The starting design is a helical minibinder of 75 residues, and it has no well-defined position on its target, dihydroorotate dehydrogenase from Paremcibacter congregatus. All structures and binding effects described here are inferred by computation, not observed in experiments.

Target sequence: MPDREEYDRLVYKIIPTCDWEAACVAGVYTGSADDQRDGYIHFSTREQVRGTLARHFAGQDNLLLLAVVANDLDSSALKYETSRRGEKFPHLYGNLFPSAVEARYMIHLTEAGEHSVEF

Starting binder sequence: MTLREKVAEFIEKMKSGSPEIEEAFERFAENELLEAKLPPEVKANIRRLLREPEYRKKHIQTFLEALLRLIESLQ

In silico complex, binder last:
């Protein structure tokens, strides 16, 4: 299996704006309720972002897309693991610190109910 | 000066590369931030920033910018 981490400079997190602001003032993000239940923070590759929005965030507004520098995460804690659908997703067994985020993008909800973001 | 204005001013001082910014942050945090009405978890992060120089170097700018936005949202 190719070492995908060597080619993904960035991994992406979709997060409610208020949750990210809370993490920044607290100095750490420990994951969503789903992340905490599953035991790791769910990330997406660039190519997976729109699929994740469609499957898990349909109809939700006030979202941010965080571009996270993979090399600023603990390399022993970031693992690409197979989901129920057979596709590999980046999972972080640890916390996300704000300093690892290179960029943030506002995700807009269109009148058609689809998400729009340019990243 | 309001807390918002003091935080904004410190951010500009830090970005300008002012000398002795580490000592200036210690005074600012001890005299202003920890005395302000801020949530306990925010004050805990401030104390960590004071206590851990490497943590401070990595996180101080992100923290202050997020703090500024938090204060602005409360107005």
């Amino acid at each position: 299996m190719p070492d995908r981490e060597e080619y993904d400079r960035l991994v992406y997190k979709i997060i409610p704006t208020c949750d990210w602001e809370a993490a920044c003032v607290a100095g750490v993000y420990t994951g969503s309720a789903d992340d905490q239940r599953d035991g790791y923070i769910h990330f997406s590759t660039r190519e997976q972002v729109r699929g994740t929005l469609a499957r898990h965030f349909a109809g939700q507004d006030n979202l941010l897309l965080l571009a996270v520098v993979a090399n600023d995460l603990d390399s022993s804690a970031l693992k690409y693991e197979t989901s129920r659908r057979g596709e590999k997703f980046p999972h972080l067994y640890g916390n996300l610190f704000p300093s690892a985020v290179e960029a943030r993008y506002m995700i807009h909800l269109t009148e058609a109910g689809e998400h729009s973001v340019e990243f | 000066m309001t807390l918002r204005e003091k935080v904004a001013e410190f951010i500009e001082k830090m970005k300008s590369g002012s000398p002795e910014i580490e000592e200036a942050f210690e005074r600012f945090a001890e005299n202003e931030l920890l005395e302000a009405k801020l949530p306990p978890e925010v004050k805990a992060n401030i104390r960590r920033l004071l206590r851990e120089p490497e943590y401070r170097k990595k996180h101080i700018q992100t923290f202050l910018e997020a703090l500024l936005r938090l204060i602005e949202s409360l107005q």

The first mutant carries R69H in helix 4 of the binder and is predicted to leave binding about where it was. A long, positive side chain gives way to a shorter, mostly neutral ring, but neither version docks reliably, so there are no contacts to compare. The starting design remains the parent sequence, meaning the best design so far, from which each mutant is made and against which it is judged.

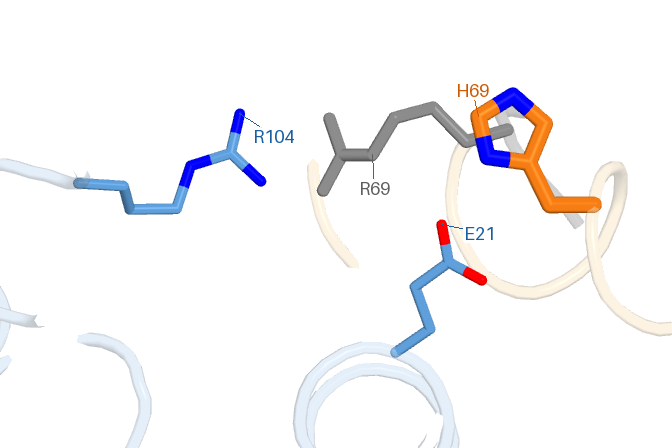
R69H with target Glu21 and Arg104, showing the old side chain in gray, the new one in orange and the target's residues in blue. Dashes in these pictures mark polar contacts in a single prediction; the text follows the consensus of the predictions, so the two can differ.

A66L and L70W, made together in helix 4, are predicted to diminish binding. Both add hydrophobic bulk, yet the binder still finds no settled position. Neither mutation can be singled out as the cause, and both are dropped.

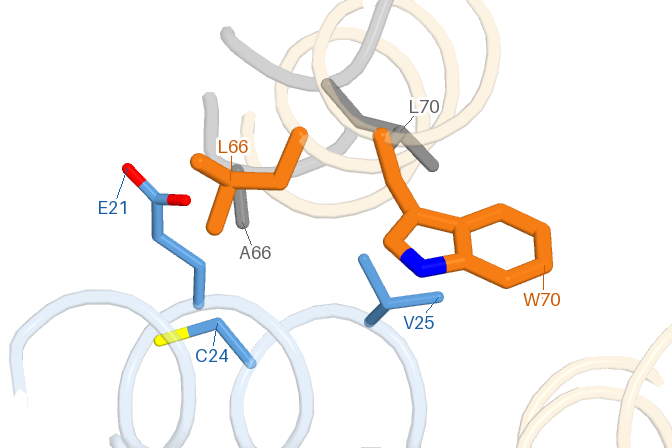
A66L and L70W with target Glu21, Cys24 and Val25.

The mutant combining N45R in helix 3 with H59Y in helix 4 is expected to be a weaker binder. Both side chains grow and one gains a positive charge, but the placement stays uncertain and offers no explanation. The parent sequence is unchanged.

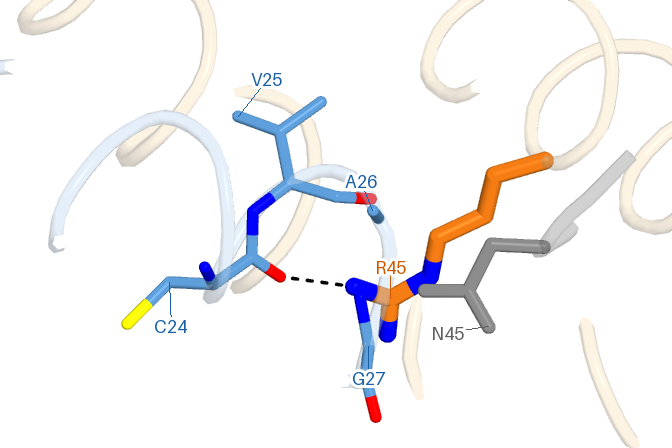
N45R with target Cys24, Val25, Ala26 and Gly27.

K58E, a charge reversal in helix 4, is predicted to be harmful. With no dependable arrangement for either the lysine or the glutamate version, the loss cannot be traced to an interaction. The binder keeps Lys58.

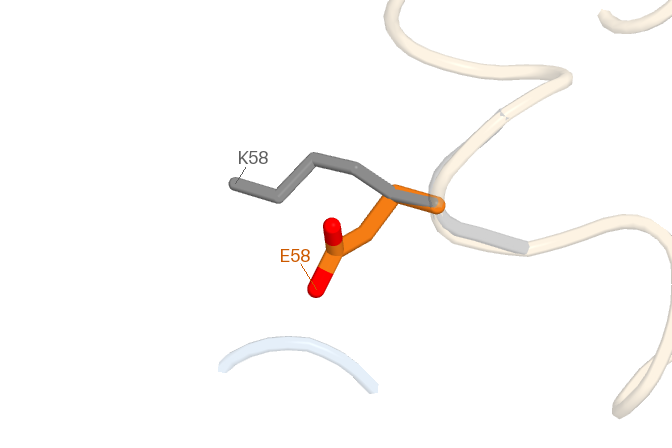
K58E, with the old binder laid onto the new pose and no target residue near enough to draw.

H59Q, one position along, is predicted to improve binding. The binder now takes up a defined position, in which its Gln59 rests against target Pro98 and Ser99 and hydrogen-bonds to the backbone of Ser99. A flexible amide may reach this backbone more easily than the rigid histidine ring could. H59Q enters the parent sequence.

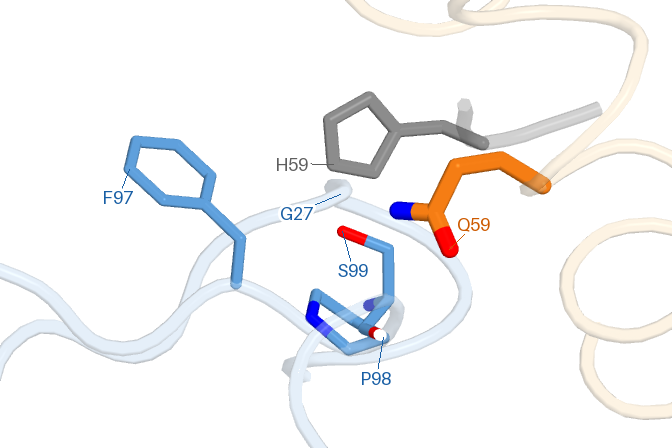
H59Q with target Gly27, Phe97, Pro98 and Ser99.

T62D, also in helix 4, is predicted to destabilize the complex. Binder Thr62 lies against target Cys24, and with aspartate in its place the defined docking disappears. A likely reason is the cost of drawing a charged carboxylate out of water to sit beside a largely nonpolar side chain. The mutation is discarded.

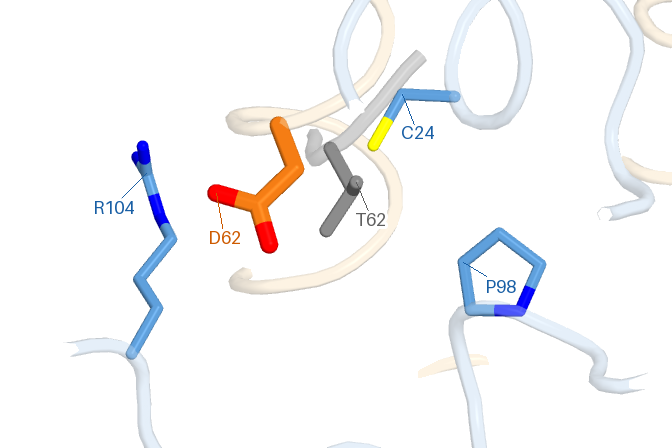
T62D with target Cys24, Pro98 and Arg104.

At the same position, T62W is predicted to boost binding greatly. Where threonine met target Cys24, tryptophan spreads across target Val101, Ala103 and Arg104. Its broad indole ring plausibly suits this surface of small hydrophobic groups and the long stem of an arginine.

The whole binder shifts as well. Its Asn45 gains a hydrogen bond to the backbone of target Cys24 and a contact with Gly27, while its Lys58 leaves target Ser99 and hydrogen-bonds to the backbone of Glu102. Binder Glu41 loses its close contact with target Ala26, and binder Gln59 loses its hydrogen bond to Ser99. The gain may therefore reflect the new arrangement as well as the ring itself. T62W is carried forward.

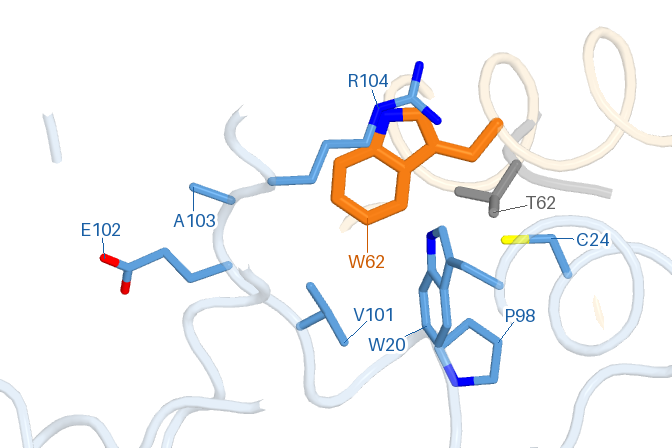
T62W with target Trp20, Cys24, Pro98 and Val101 through Arg104.

The helix 4 double mutant E65W and A66H is expected to be a much weaker binder. In the parent sequence, Glu65 forms a salt bridge with target Arg104, and Ala66 sits against target Glu21. The mutant has no reliable placement. Removing the acidic partner of the arginine, crowding the space that alanine fills, or both could be responsible, and neither mutation is kept.

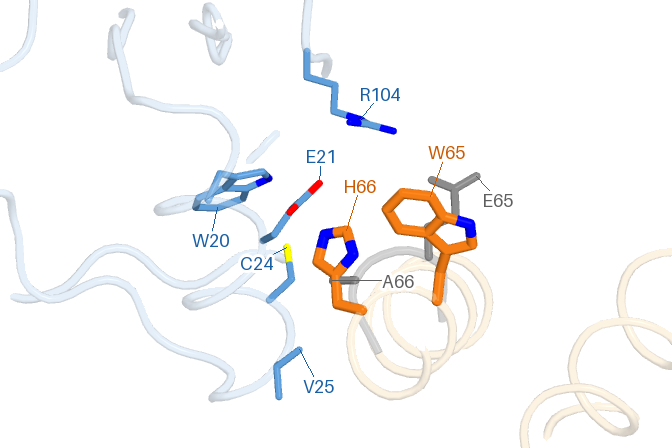
E65W and A66H with target Trp20, Glu21, Cys24, Val25 and Arg104.

L67I, a swap between isomers in helix 4, is predicted to impair binding. Binder Leu67 only grazes target Val25, whereas isoleucine makes fuller contact with it, so the contacts do not account for the loss. Isoleucine branches close to the backbone and may suit the helix less well. Leu67 stays.

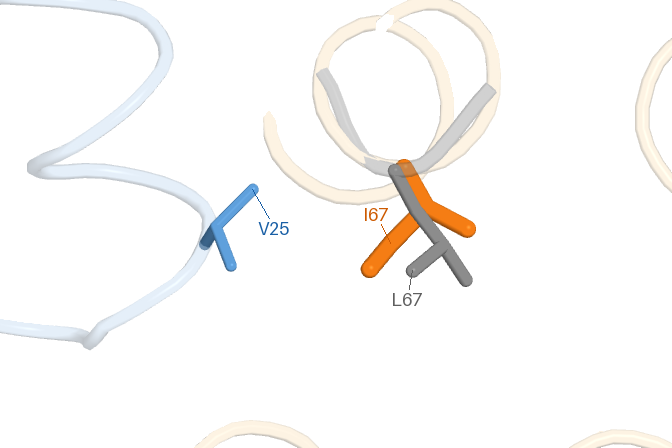
L67I with target Val25.

R69N is predicted to be harmless, though it brings no gain. Binder Arg69 touches target Glu21 and forms a salt bridge with it, and asparagine keeps the contact while substituting a hydrogen bond. This suggests that a neutral donor serves the glutamate about as well as a positive charge does. The parent sequence retains Arg69.

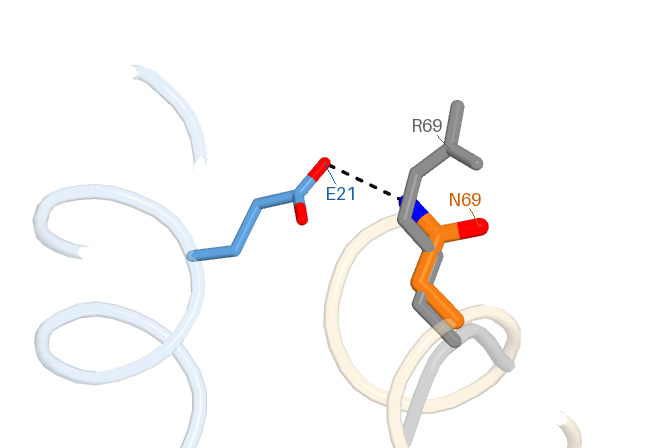
R69N with target Glu21.

W62R is predicted to destabilize the complex severely. The indole that covered target Val101, Ala103 and Arg104 is gone, and the binder no longer settles in a clear position. Arginine is large too, but it is flexible and positive, probably a poor match for a hydrophobic patch that includes the target's own arginine. Trp62 is retained.

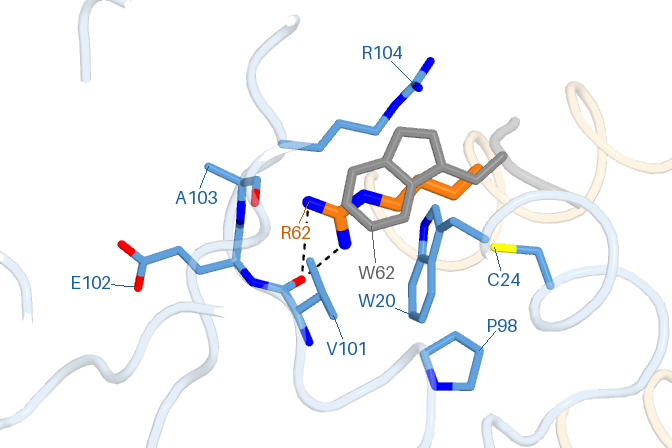
W62R with target Trp20, Cys24, Pro98 and Val101 through Arg104.

Pairing E41D in helix 3 with R69H in helix 4 is predicted to be helpful. Binder Glu41 brushes target Val25 and Ala26, and the shorter aspartate keeps only a faint contact with Ala26. Binder His69 stays against target Glu21, with a hydrogen bond replacing the salt bridge. Asparagine made the same exchange without benefit, so that bond alone does not explain the gain. R69H by itself was neutral earlier, but in a binder with no defined position, which leaves the credit here unresolved. Both mutations join the parent sequence.

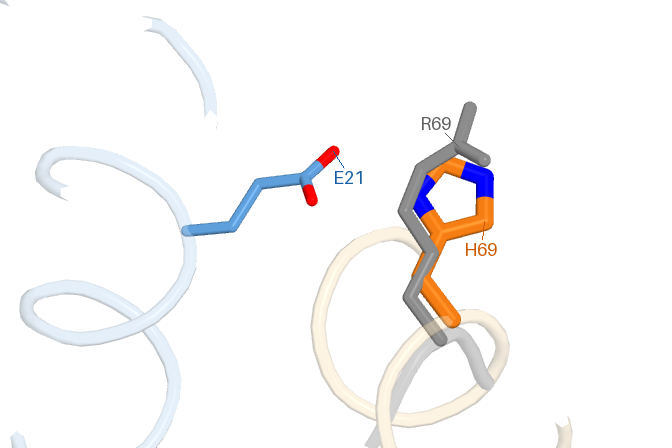
R69H with target Glu21.

M1R at the binder's N-terminus, together with L70M in helix 4, is predicted to stabilize the complex. Position 1 has no lasting contact with the target as either residue, and position 70 only skims target Val25 before and after. The contacts reveal neither why the pair helps nor which mutation matters. Both are carried forward.

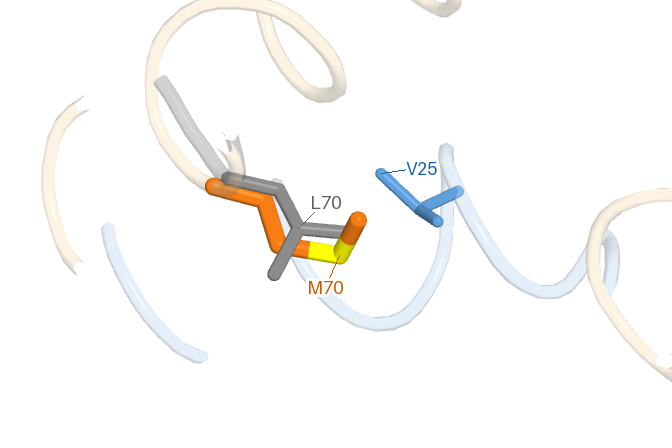
L70M with target Val25.

L67W is predicted to diminish binding sharply. Tryptophan presses against target Val25, which leucine hardly reached, and binder Met70 also closes onto that valine. Meanwhile, binder Trp62 loses its contact with target Ala103. One reading is that extra bulk at the edge of the interface disturbs the fit of the more valuable Trp62. As with isoleucine here, closer contact with Val25 comes with a poorer prediction, and the mutant is set aside.

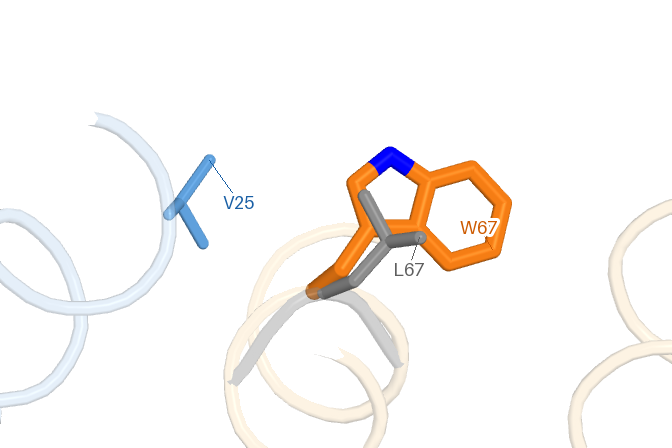
L67W with target Val25.

The L67A mutant is expected to be a weaker binder. Alanine, like leucine, makes only glancing contact with target Val25, so the interface offers no clear cause. Since a smaller, a larger and a differently branched residue all fare worse, leucine may be providing a particular fit within the binder's own fold. It remains in the parent sequence.

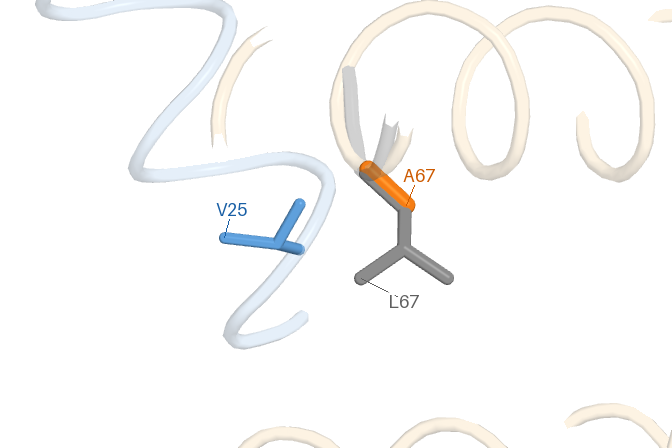
L67A with target Val25.

N45D in helix 3 is predicted to be very harmful. Binder Asn45 hydrogen-bonds to the backbone of target Cys24 and Val25 and nestles against Ala26 and Gly27, where a target helix ends. With aspartate, the docking becomes uncertain. The two side chains are close in shape, but aspartate lacks the amide's donor group, and its negative charge would probably be repelled by the carbonyl oxygens exposed at the end of a helix. Asn45 is kept.

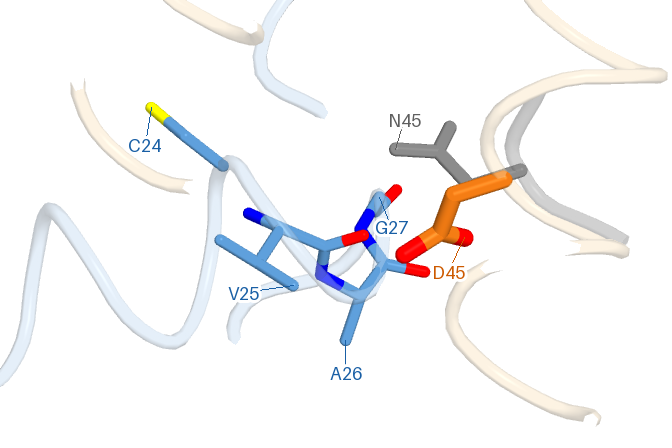
N45D, with the mutant laid onto the earlier design's pose, alongside target Cys24, Val25, Ala26 and Gly27.

Combining E23D in helix 2 with W62R in helix 4 is predicted to impair binding greatly. Binder position 23 makes no consistent contact with the target in either form. Binder Arg62 hydrogen-bonds to the backbone of target Val101 but gives up the tryptophan's packing against Trp20, Val101, Ala103 and Arg104. The salt bridge between binder Glu65 and target Arg104 is lost too. Because W62R alone caused a large predicted loss earlier, it is the likelier cause, and neither mutation is adopted.

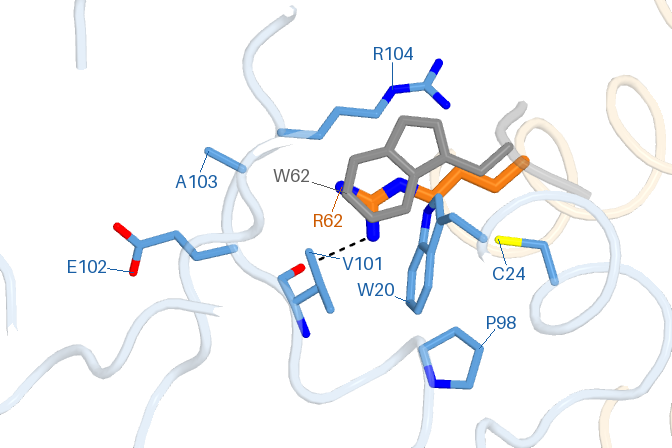
W62R with target Trp20, Cys24, Pro98 and Val101 through Arg104.

The best design overall carries M1R, E41D, H59Q, T62W, R69H and L70M. It has a well-defined modelled interface and is expected to be a much stronger binder than the starting design.

Final binder sequence: RTLREKVAEFIEKMKSGSPEIEEAFERFAENELLEAKLPPDVKANIRRLLREPEYRKKQIQWFLEALLHMIESLQ

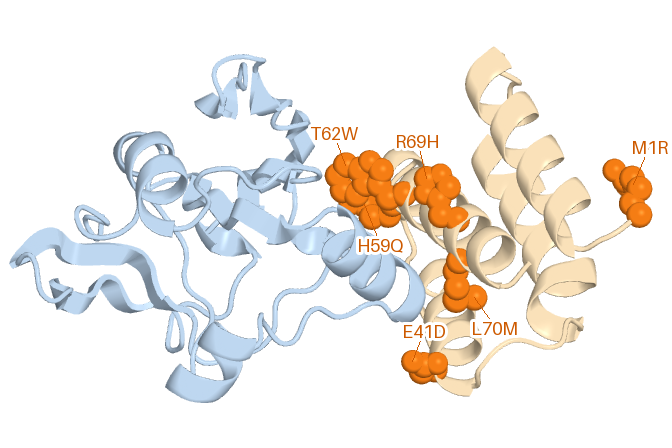
The whole final complex, with the target in pale blue, the binder in pale orange and the side chains that differ from the start as orange spheres.

The predictions favor a binder whose helices 3 and 4 span two stretches of this target, Trp20 to Gly27 and Ser99 to Arg104. The clearest preferences are for a large aromatic side chain at binder position 62, where tryptophan covers target Trp20, Val101, Ala103 and Arg104, and for a neutral amide at position 45, where asparagine bonds to the backbone of target Cys24 and Val25.

Around these, the favored design places Lys58 at the backbone of target Glu102, Gln59 against target Ser99 and the acidic Glu65 opposite target Arg104. Target Glu21 is met by the small Ala66 and by a hydrogen-bonding residue at position 69, which need not be charged. The binder's hydrophobic Val42 and Phe63 cover target Val25, although neither was varied.

The predictions disfavor a charge of either sign at binder position 62, a carboxylate at 45 and bulky rings placed at 65 and 66 together. They also favor leaving Leu67 alone, even when a replacement would touch the target more closely.